User: Which surface does this nanobody cover on its target, a mammalian protein containing a phosphoribosylformylglycinamidine synthase N-terminal domain?

Target: MSPVLHFYVCPSGHEGAASGHTLRKLQGKLPELQGVETELCYNVNWTAEALPSAEETKKLMWLFACPLLLDDVARESWLLPGSHDLLLEVGPRLNFSTPTSTNIVSVCHAAGLGSVDRVETTRRYRLSVWL

Starting nanobody: DVQLVESGGGVVQPGGSLRLSCVASGYTDSPTRMGWYRQAPGKEREKVAHIKKSGSTSYADSAKGRFTISRDESKNTVYLQMNSLRPEDTAAYYCRASIYLEEKSYWGQGTLVTVSS

The predicted pose of the binder on its target:
């Protein structure tokens, strides 16, 4: 019954340039694709039954954000698919540890976040197929 | 309680301009992100633009080159300048804001924009 927490990282500033390259690459496989928007998600396996405190949440937000770009992290996704959009989420299989998860968990524990069991990243895509 | 109040909607001819405003109040920390979404009759709500507290902006493809989002921190207000309006821009326009640490974002009640001759 342990919750999985989600922390969404919205790429700053230059989403157009990164999205434009990604769009052109994907259009090679899906020519009707009109747009793409992406975000990163930190998926946190939290072992306590109680949700994290405000202080614990602040620590997680700070750890997932670059210190200079705290407004890049949100608790709710800003990808809002419309009726002609697909939402795709891609990431590692959750049945094994990755080196990234192990390192982040160690940092979390050192910061007093003992309830963090696993941290995995996924990349989320909003794909627009408008005719 | 956080409240977002939109204004500036109205009826305009194709090629015209409108400036939307959204005033945020009732927060303990200023919003980290503010943005505009729209919903045309019978369609899903879609992104138009957003702006981060850092000043970084993002636009939907349909808005690029015609719409400009800006933010006045002293008034806790976000603006959407809409130029070269088309009938396809007819929609209810909604303000959205996120507050640091809060799990959900906040939405305004909307302001109607109608572009017709």

Model: Mainly the target's stretch from Asp71 to Ser83, which includes exposed Trp78, plus a patch around Cys10 and a helix bearing Thr57, Lys58 and Met61. Numbering is sequential along each chain, with no antibody scheme. All structures and binding effects here are computed, not measured.

User: The first step puts lysine in place of the binder's Arg33, methionine in place of Gly35 and phenylalanine in place of Tyr100. Is this a predicted gain of binding?

Model: No, a large predicted loss, with no reliable pose. Arg33 in CDR1 originally hydrogen-bonds to the backbone of target Asp71 and Asp72 and lies against Trp78. Gly35 grazes that tryptophan, and Tyr100 rests on target Met61. No single mutation can be blamed.

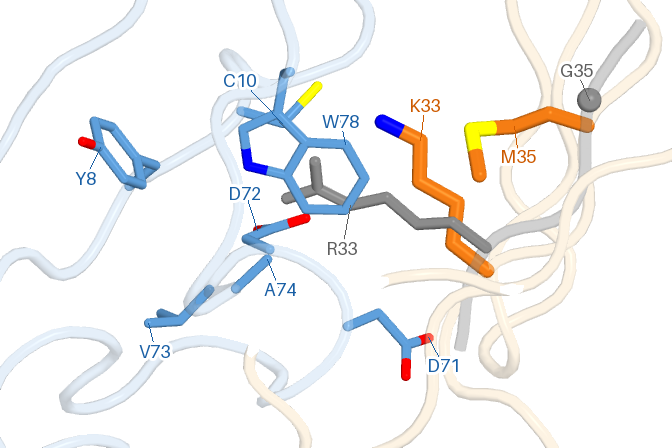
Lysine at 33 and methionine at 35 near target Asp71, Asp72 and Trp78, with old side chains gray, new ones orange and target residues blue. Each close-up shows one of several predicted models, with close polar atoms joined by dashes; the text goes by what most predictions agree on, which may be fewer bonds.

User: Does predicted binding survive glycine in place of Lys52, aspartate in place of Ser54 and tryptophan in place of Glu103?

Model: No, it weakens sharply, leaving no dependable pose. The mutations remove Lys52's salt bridge to target Asp72 and Glu103's to target Arg75. They also put an acid where Ser54 hydrogen-bonds to target Asp71. Any of these could hurt.

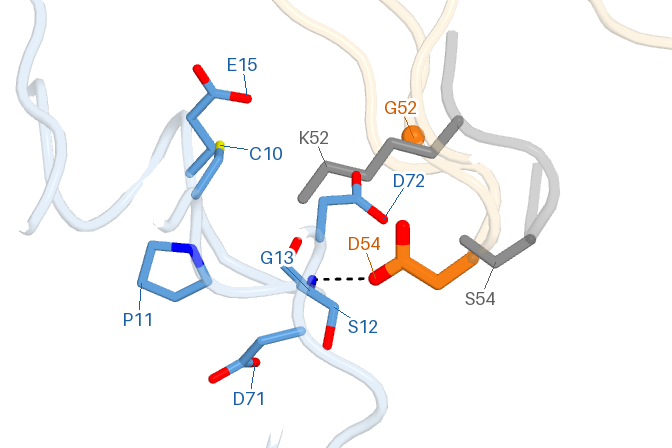
Glycine at 52 and aspartate at 54, with target Cys10, Asp71 and Asp72.

User: Where does aspartate in place of Arg33 land relative to the current lead?

Model: Far below it in the prediction, without a credible pose. A negative charge beside target Asp71 and Asp72 is probably repelled.

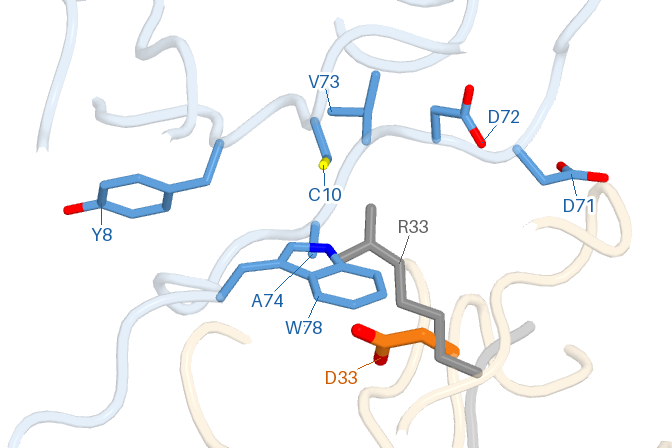
Aspartate at 33, with target Asp71, Asp72 and Trp78.

User: Where does the design stand with asparagine in place of Thr32, glycine in place of Ser56 and arginine in place of Ser105?

Model: Predicted to be behind the lead, its pose uncertain. Thr32 only brushes target Asp71, but Ser56 and Ser105 hydrogen-bond to the target's Gly13 backbone and Glu76, respectively. Losing those hydroxyls may contribute.

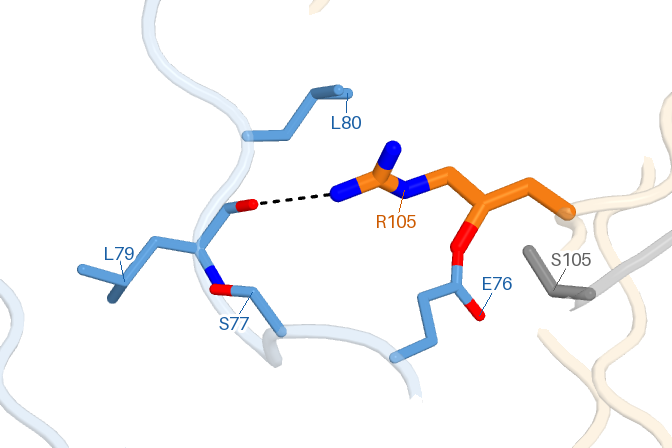
Arginine at 105, with target Glu76 and Ser77.

User: Is binding tighter or looser with glutamate in place of Asp29, isoleucine in place of Thr32 and asparagine in place of Ser98?

Model: Much looser, as modelled, with no trustworthy pose. Asp29 has no lasting contact and Thr32 very little, while Ser98 in CDR3 touches and hydrogen-bonds to target Trp78. Their effects cannot be separated here.

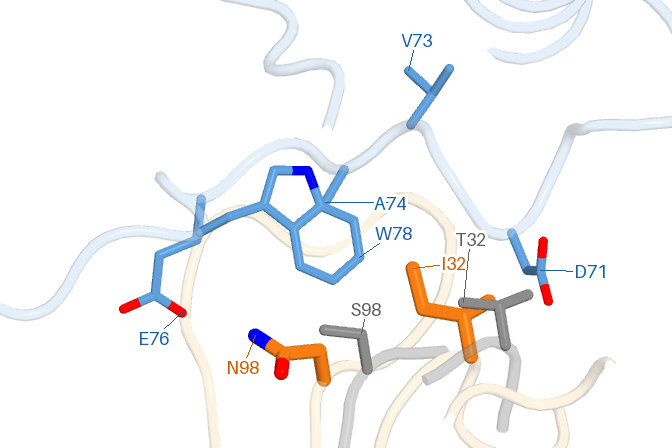
Isoleucine at 32 and asparagine at 98, with target Asp71 and Trp78.

User: Does lysine in place of Arg96 count as a gain?

Model: No, predicted binding falls and the pose is unresolved. This CDR3 arginine pairs with target Glu76, hydrogen-bonds to the Ser77 backbone and leans on Trp78. Lysine keeps the charge but lacks the flat, branched tip that probably serves several partners at once.

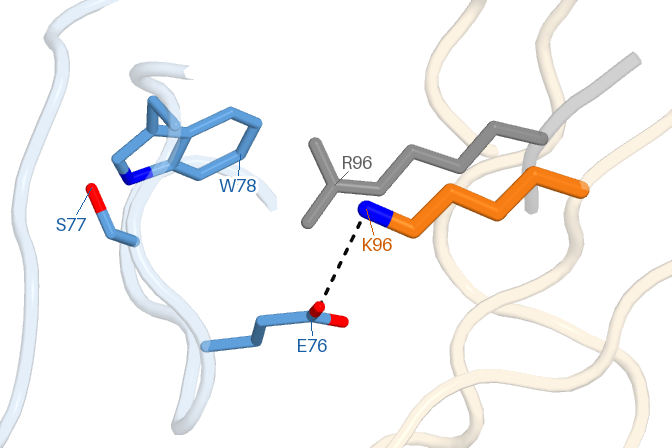
Lysine at 96, with target Glu76, Ser77 and Trp78.

User: Does binding stay intact with isoleucine in place of Met34?

Model: No, it is predicted to weaken. Methionine only skims target Trp78, and isoleucine makes no lasting contact. Yet the binder's His50 also loses its packing on Trp78, and Ser98 its hydrogen bond, suggesting that position 34 supports these residues indirectly.

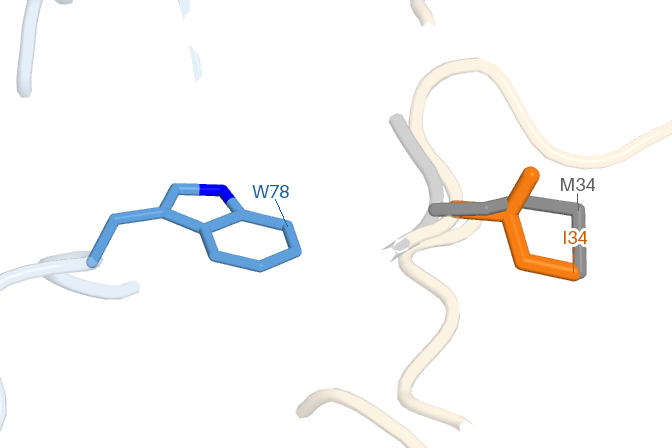
Isoleucine at 34, with target Trp78.

User: Where does threonine in place of Ser98 land?

Model: Below the lead in predicted binding, with no settled pose. Threonine retains the hydroxyl that bonds to target Trp78, but its branch close to the backbone may fit poorly against the ring.

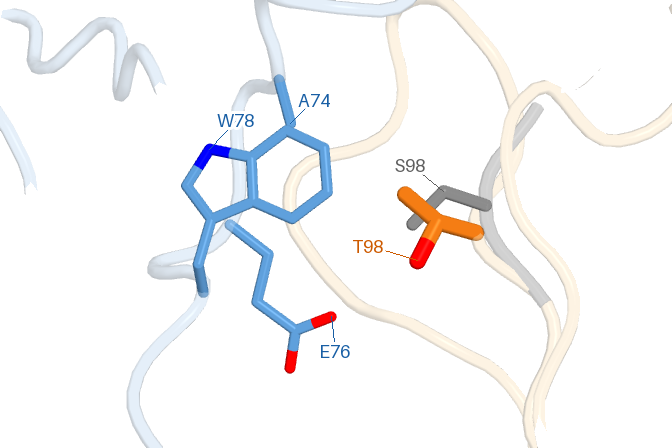
Threonine at 98, with target Ala74, Glu76 and Trp78.

User: How does isoleucine in place of Arg96 stand?

Model: Behind the lead by prediction, again without a reliable pose. Its side chain can bond to neither target Glu76 nor Ser77. Apparently neither charge nor hydrophobic bulk alone replaces this arginine.

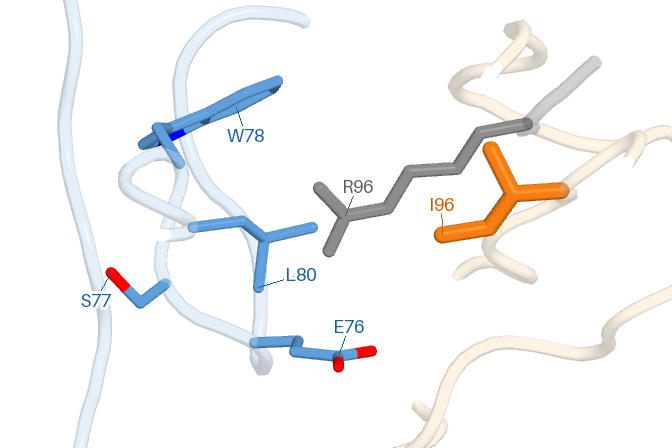
Isoleucine at 96, with target Glu76, Ser77 and Trp78.

User: Does isoleucine in place of Arg33 tighten or loosen binding?

Model: Neither; it is expected to bind about as well. Isoleucine gives up the hydrogen bonds to the target backbone but still lies against Trp78. So positive charge seems dispensable here, although aspartate is poorly tolerated. The starting design remains the lead.

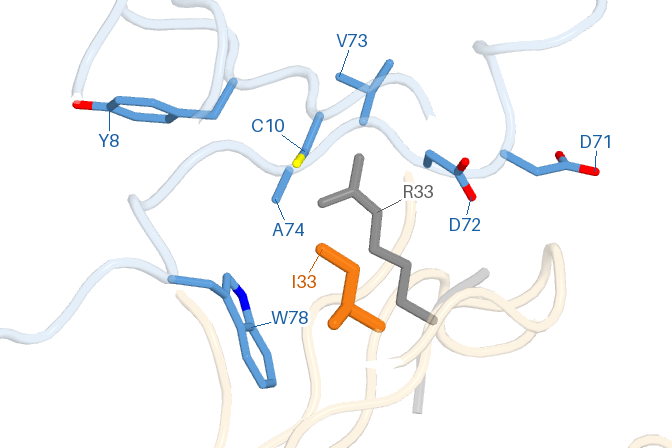
Isoleucine at 33, with target Asp72 and Trp78.

User: Is there a gain from alanine in place of the binder's Thr57, asparagine in place of Ser98 and phenylalanine in place of Tyr100?

Model: Yes, predicted binding improves, and this becomes the current lead. The pose shifts. Asn98 stays against target Trp78 and now hydrogen-bonds to Asp72 and the Val73 backbone. Phe100 meets target Trp62 and Ala65 instead of Met61, a nonpolar patch that plausibly suits a ring without a hydroxyl. Ala57, like the threonine, just grazes target Glu15.

The binder's Thr32 also gains a hydrogen bond to target Asp72, and Leu101 reaches target Trp62. The credit belongs to the combination, since Asn98 and Phe100 each appear in an earlier losing set.

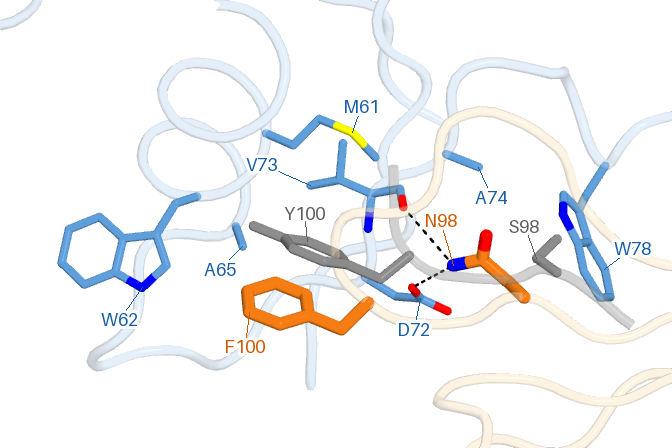
Asparagine at 98 and phenylalanine at 100, with target Trp62, Ala65, Asp72 and Trp78.

User: Does this lead's binding survive threonine in place of Glu103?

Model: No, the predicted drop is large. Glutamate in CDR3 spans target Thr57 and Arg75, while threonine touches only Arg75. Shorter reach and lost charge beside the arginine may outweigh new contacts from the binder's Ser58 to target Glu15 and Phe100 to target Leu70.

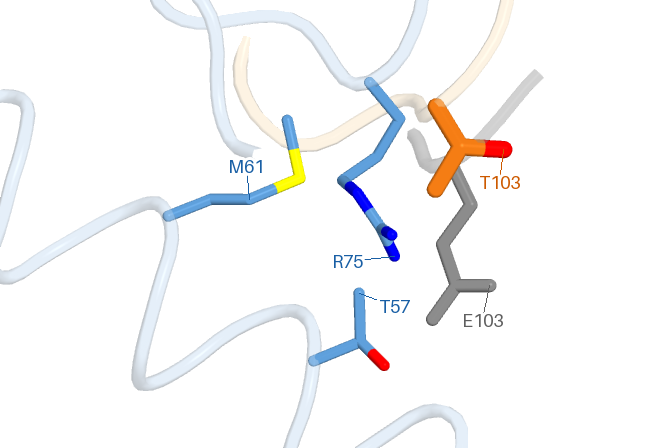
Threonine at 103, with target Thr57 and Arg75.

User: Where does serine in place of Thr32 land?

Model: Above the lead in the prediction, so it is carried forward. Both side chains hydrogen-bond to target Asp72, and the binder's Arg96 actually loses its salt bridge to target Glu76. The contacts do not explain the gain.

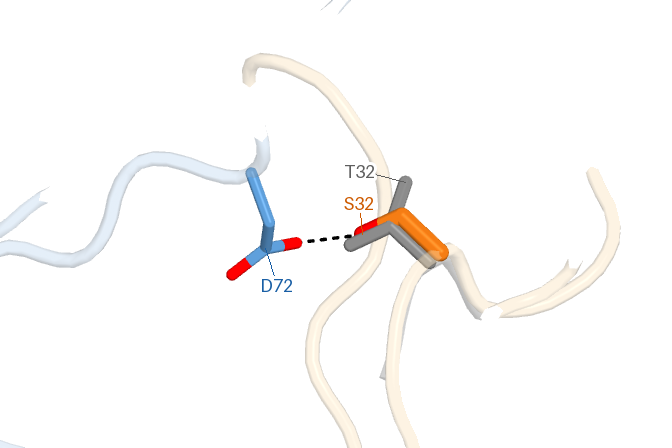
Serine at 32, with target Asp72.

User: Where do valine in place of Gly35, arginine in place of Tyr59 and lysine in place of Arg96 leave the design?

Model: Far behind the current lead, as computed, in a shifted pose. Lys96 pairs with target Glu76 but lacks arginine's backbone bonds and Trp78 packing. Val35 has no stable contact, and position 59 trades a faint touch on target Glu37 for one on Leu80. The binder's Arg33 also lets go of target Asp72. Lys96 is a suspect, given its earlier result alone.

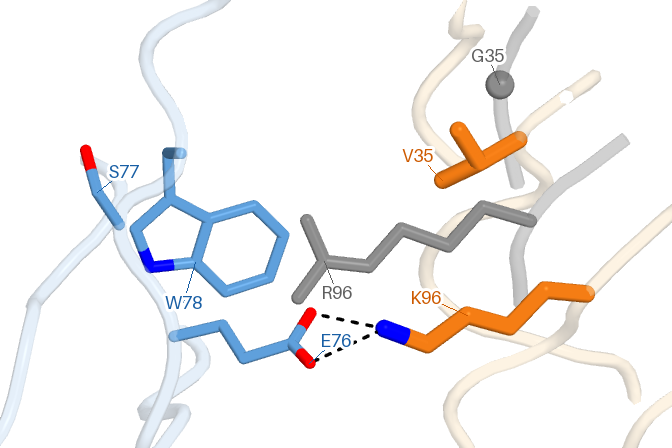
Lysine at 96 and valine at 35, with target Glu76, Ser77 and Trp78.

User: Is binding tighter or looser with isoleucine in place of Leu101?

Model: Much looser, according to the prediction. This CDR3 leucine nestles against Lys58, Met61 and Trp62 of the target helix, whereas isoleucine sits along it at Ala54, Thr57 and Lys58. The pose moves, and the binder's Ser32 and Arg33 both release target Asp72. With the two side chains equal in size, shape probably matters.

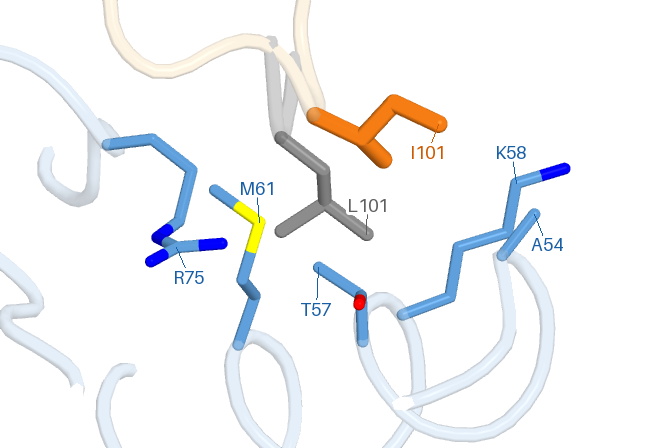
Isoleucine at 101, with the old binder laid onto the new pose, beside target Ala54, Thr57, Lys58 and Met61.

User: Is there a gain from asparagine in place of Lys52, asparagine in place of Ala57 and lysine in place of Tyr59?

Model: No, a heavy predicted loss, with a changed pose. In the lead, Lys52 in CDR2 hydrogen-bonds to the backbone of target Cys10 and pairs with Glu15; the shorter, neutral asparagine merely brushes target Asp71. Positions 57 and 59 have little contact before or after. Elsewhere, framework Glu46 loses its salt bridge to target Arg126. Losing Lys52 is a plausible but unisolated cause.

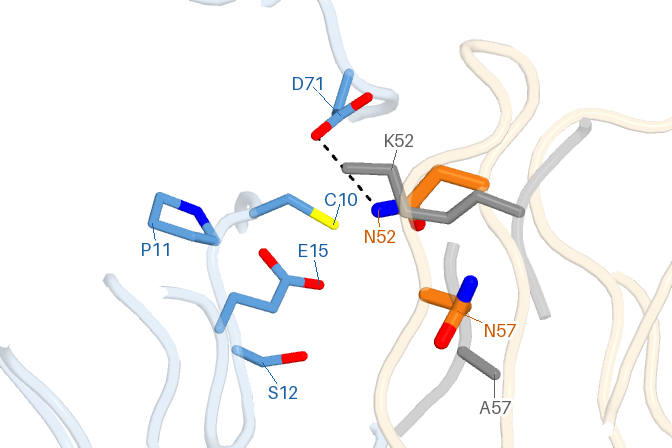
Asparagine at 52 and 57, with target Cys10, Glu15 and Asp71.

User: Does binding survive lysine in place of Arg33, tyrosine in place of Gly35 and aspartate in place of Phe100?

Model: No, predicted binding falls steeply and no convincing pose emerges. Arg33 pairs with target Asp72 in the lead, Gly35 may have little room beside Trp78, and aspartate seems ill suited to Phe100's patch of target Trp62, Ala65 and Leu70. Each could contribute.

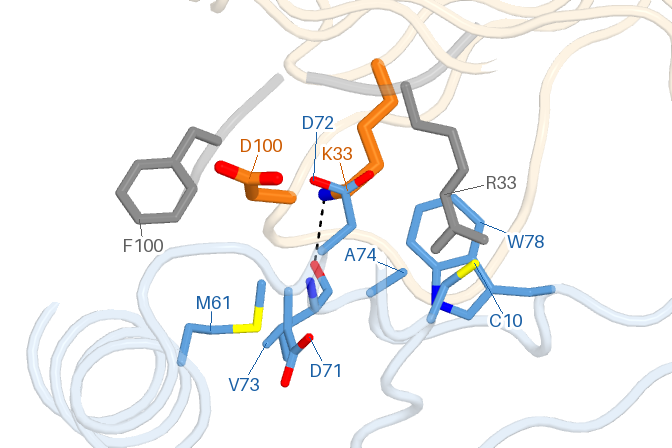
Lysine at 33 and aspartate at 100, with target Met61, Asp72 and Trp78.

User: Where does arginine in place of Lys52 land?

Model: Far below the lead in predicted binding, with no dependable pose. The charge is kept, so the bulkier tip may not fit where lysine reaches target Cys10 and Glu15.

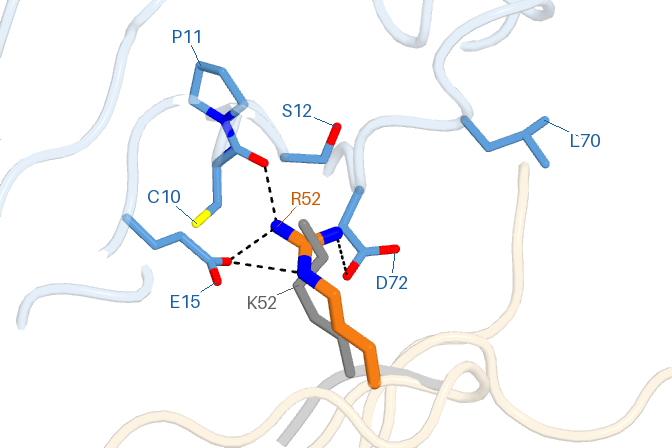
Arginine at 52, with target Cys10, Pro11 and Glu15.

User: Which design is best overall, and what does this target want?

Model: The best carries Ser32, Ala57, Asn98 and Phe100. It is predicted to bind far better than the start, though its modelled interface is only moderately certain.

Best design: DVQLVESGGGVVQPGGSLRLSCVASGYTDSPSRMGWYRQAPGKEREKVAHIKKSGSASYADSAKGRFTISRDESKNTVYLQMNSLRPEDTAAYYCRANIFLEEKSYWGQGTLVTVSS

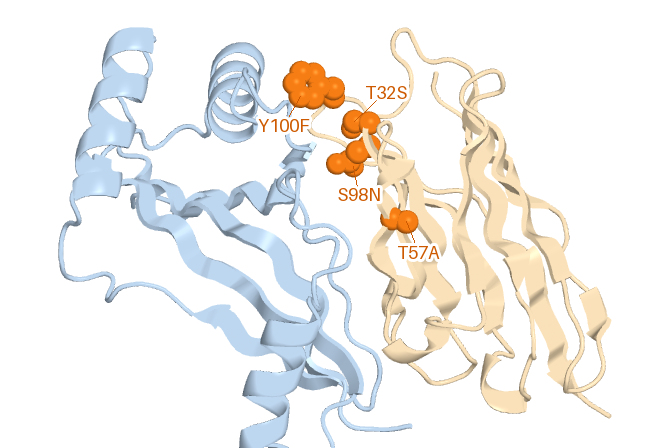
The whole final complex, target pale blue and binder pale orange, with side chains that differ from the start as orange spheres.

The predictions favor surrounding target Trp78 with the binder's Arg33, Tyr37, His50, Arg96 and Asn98, with Met34 kept as likely support. Target Asp72 takes hydrogen bonds from compact polar Ser32 and Asn98, and the target helix suits hydrophobic Phe100 and Leu101. The favored charged residues are arginine at 96, lysine at 52 facing target Glu15, and glutamate at 103 beside target Arg75. Framework Glu46 and Lys47 add salt bridges to target Arg126 and Glu37, though neither is tested by mutation.

The predictions disfavor aspartate at 33, where isoleucine is tolerated in the starting design. Larger residues at 35 fare badly, but appear only in combinations. Similar chemistry is no guarantee either: lysine at 96, arginine at 52, threonine at 98 and isoleucine at 101 each lower predicted binding on their own.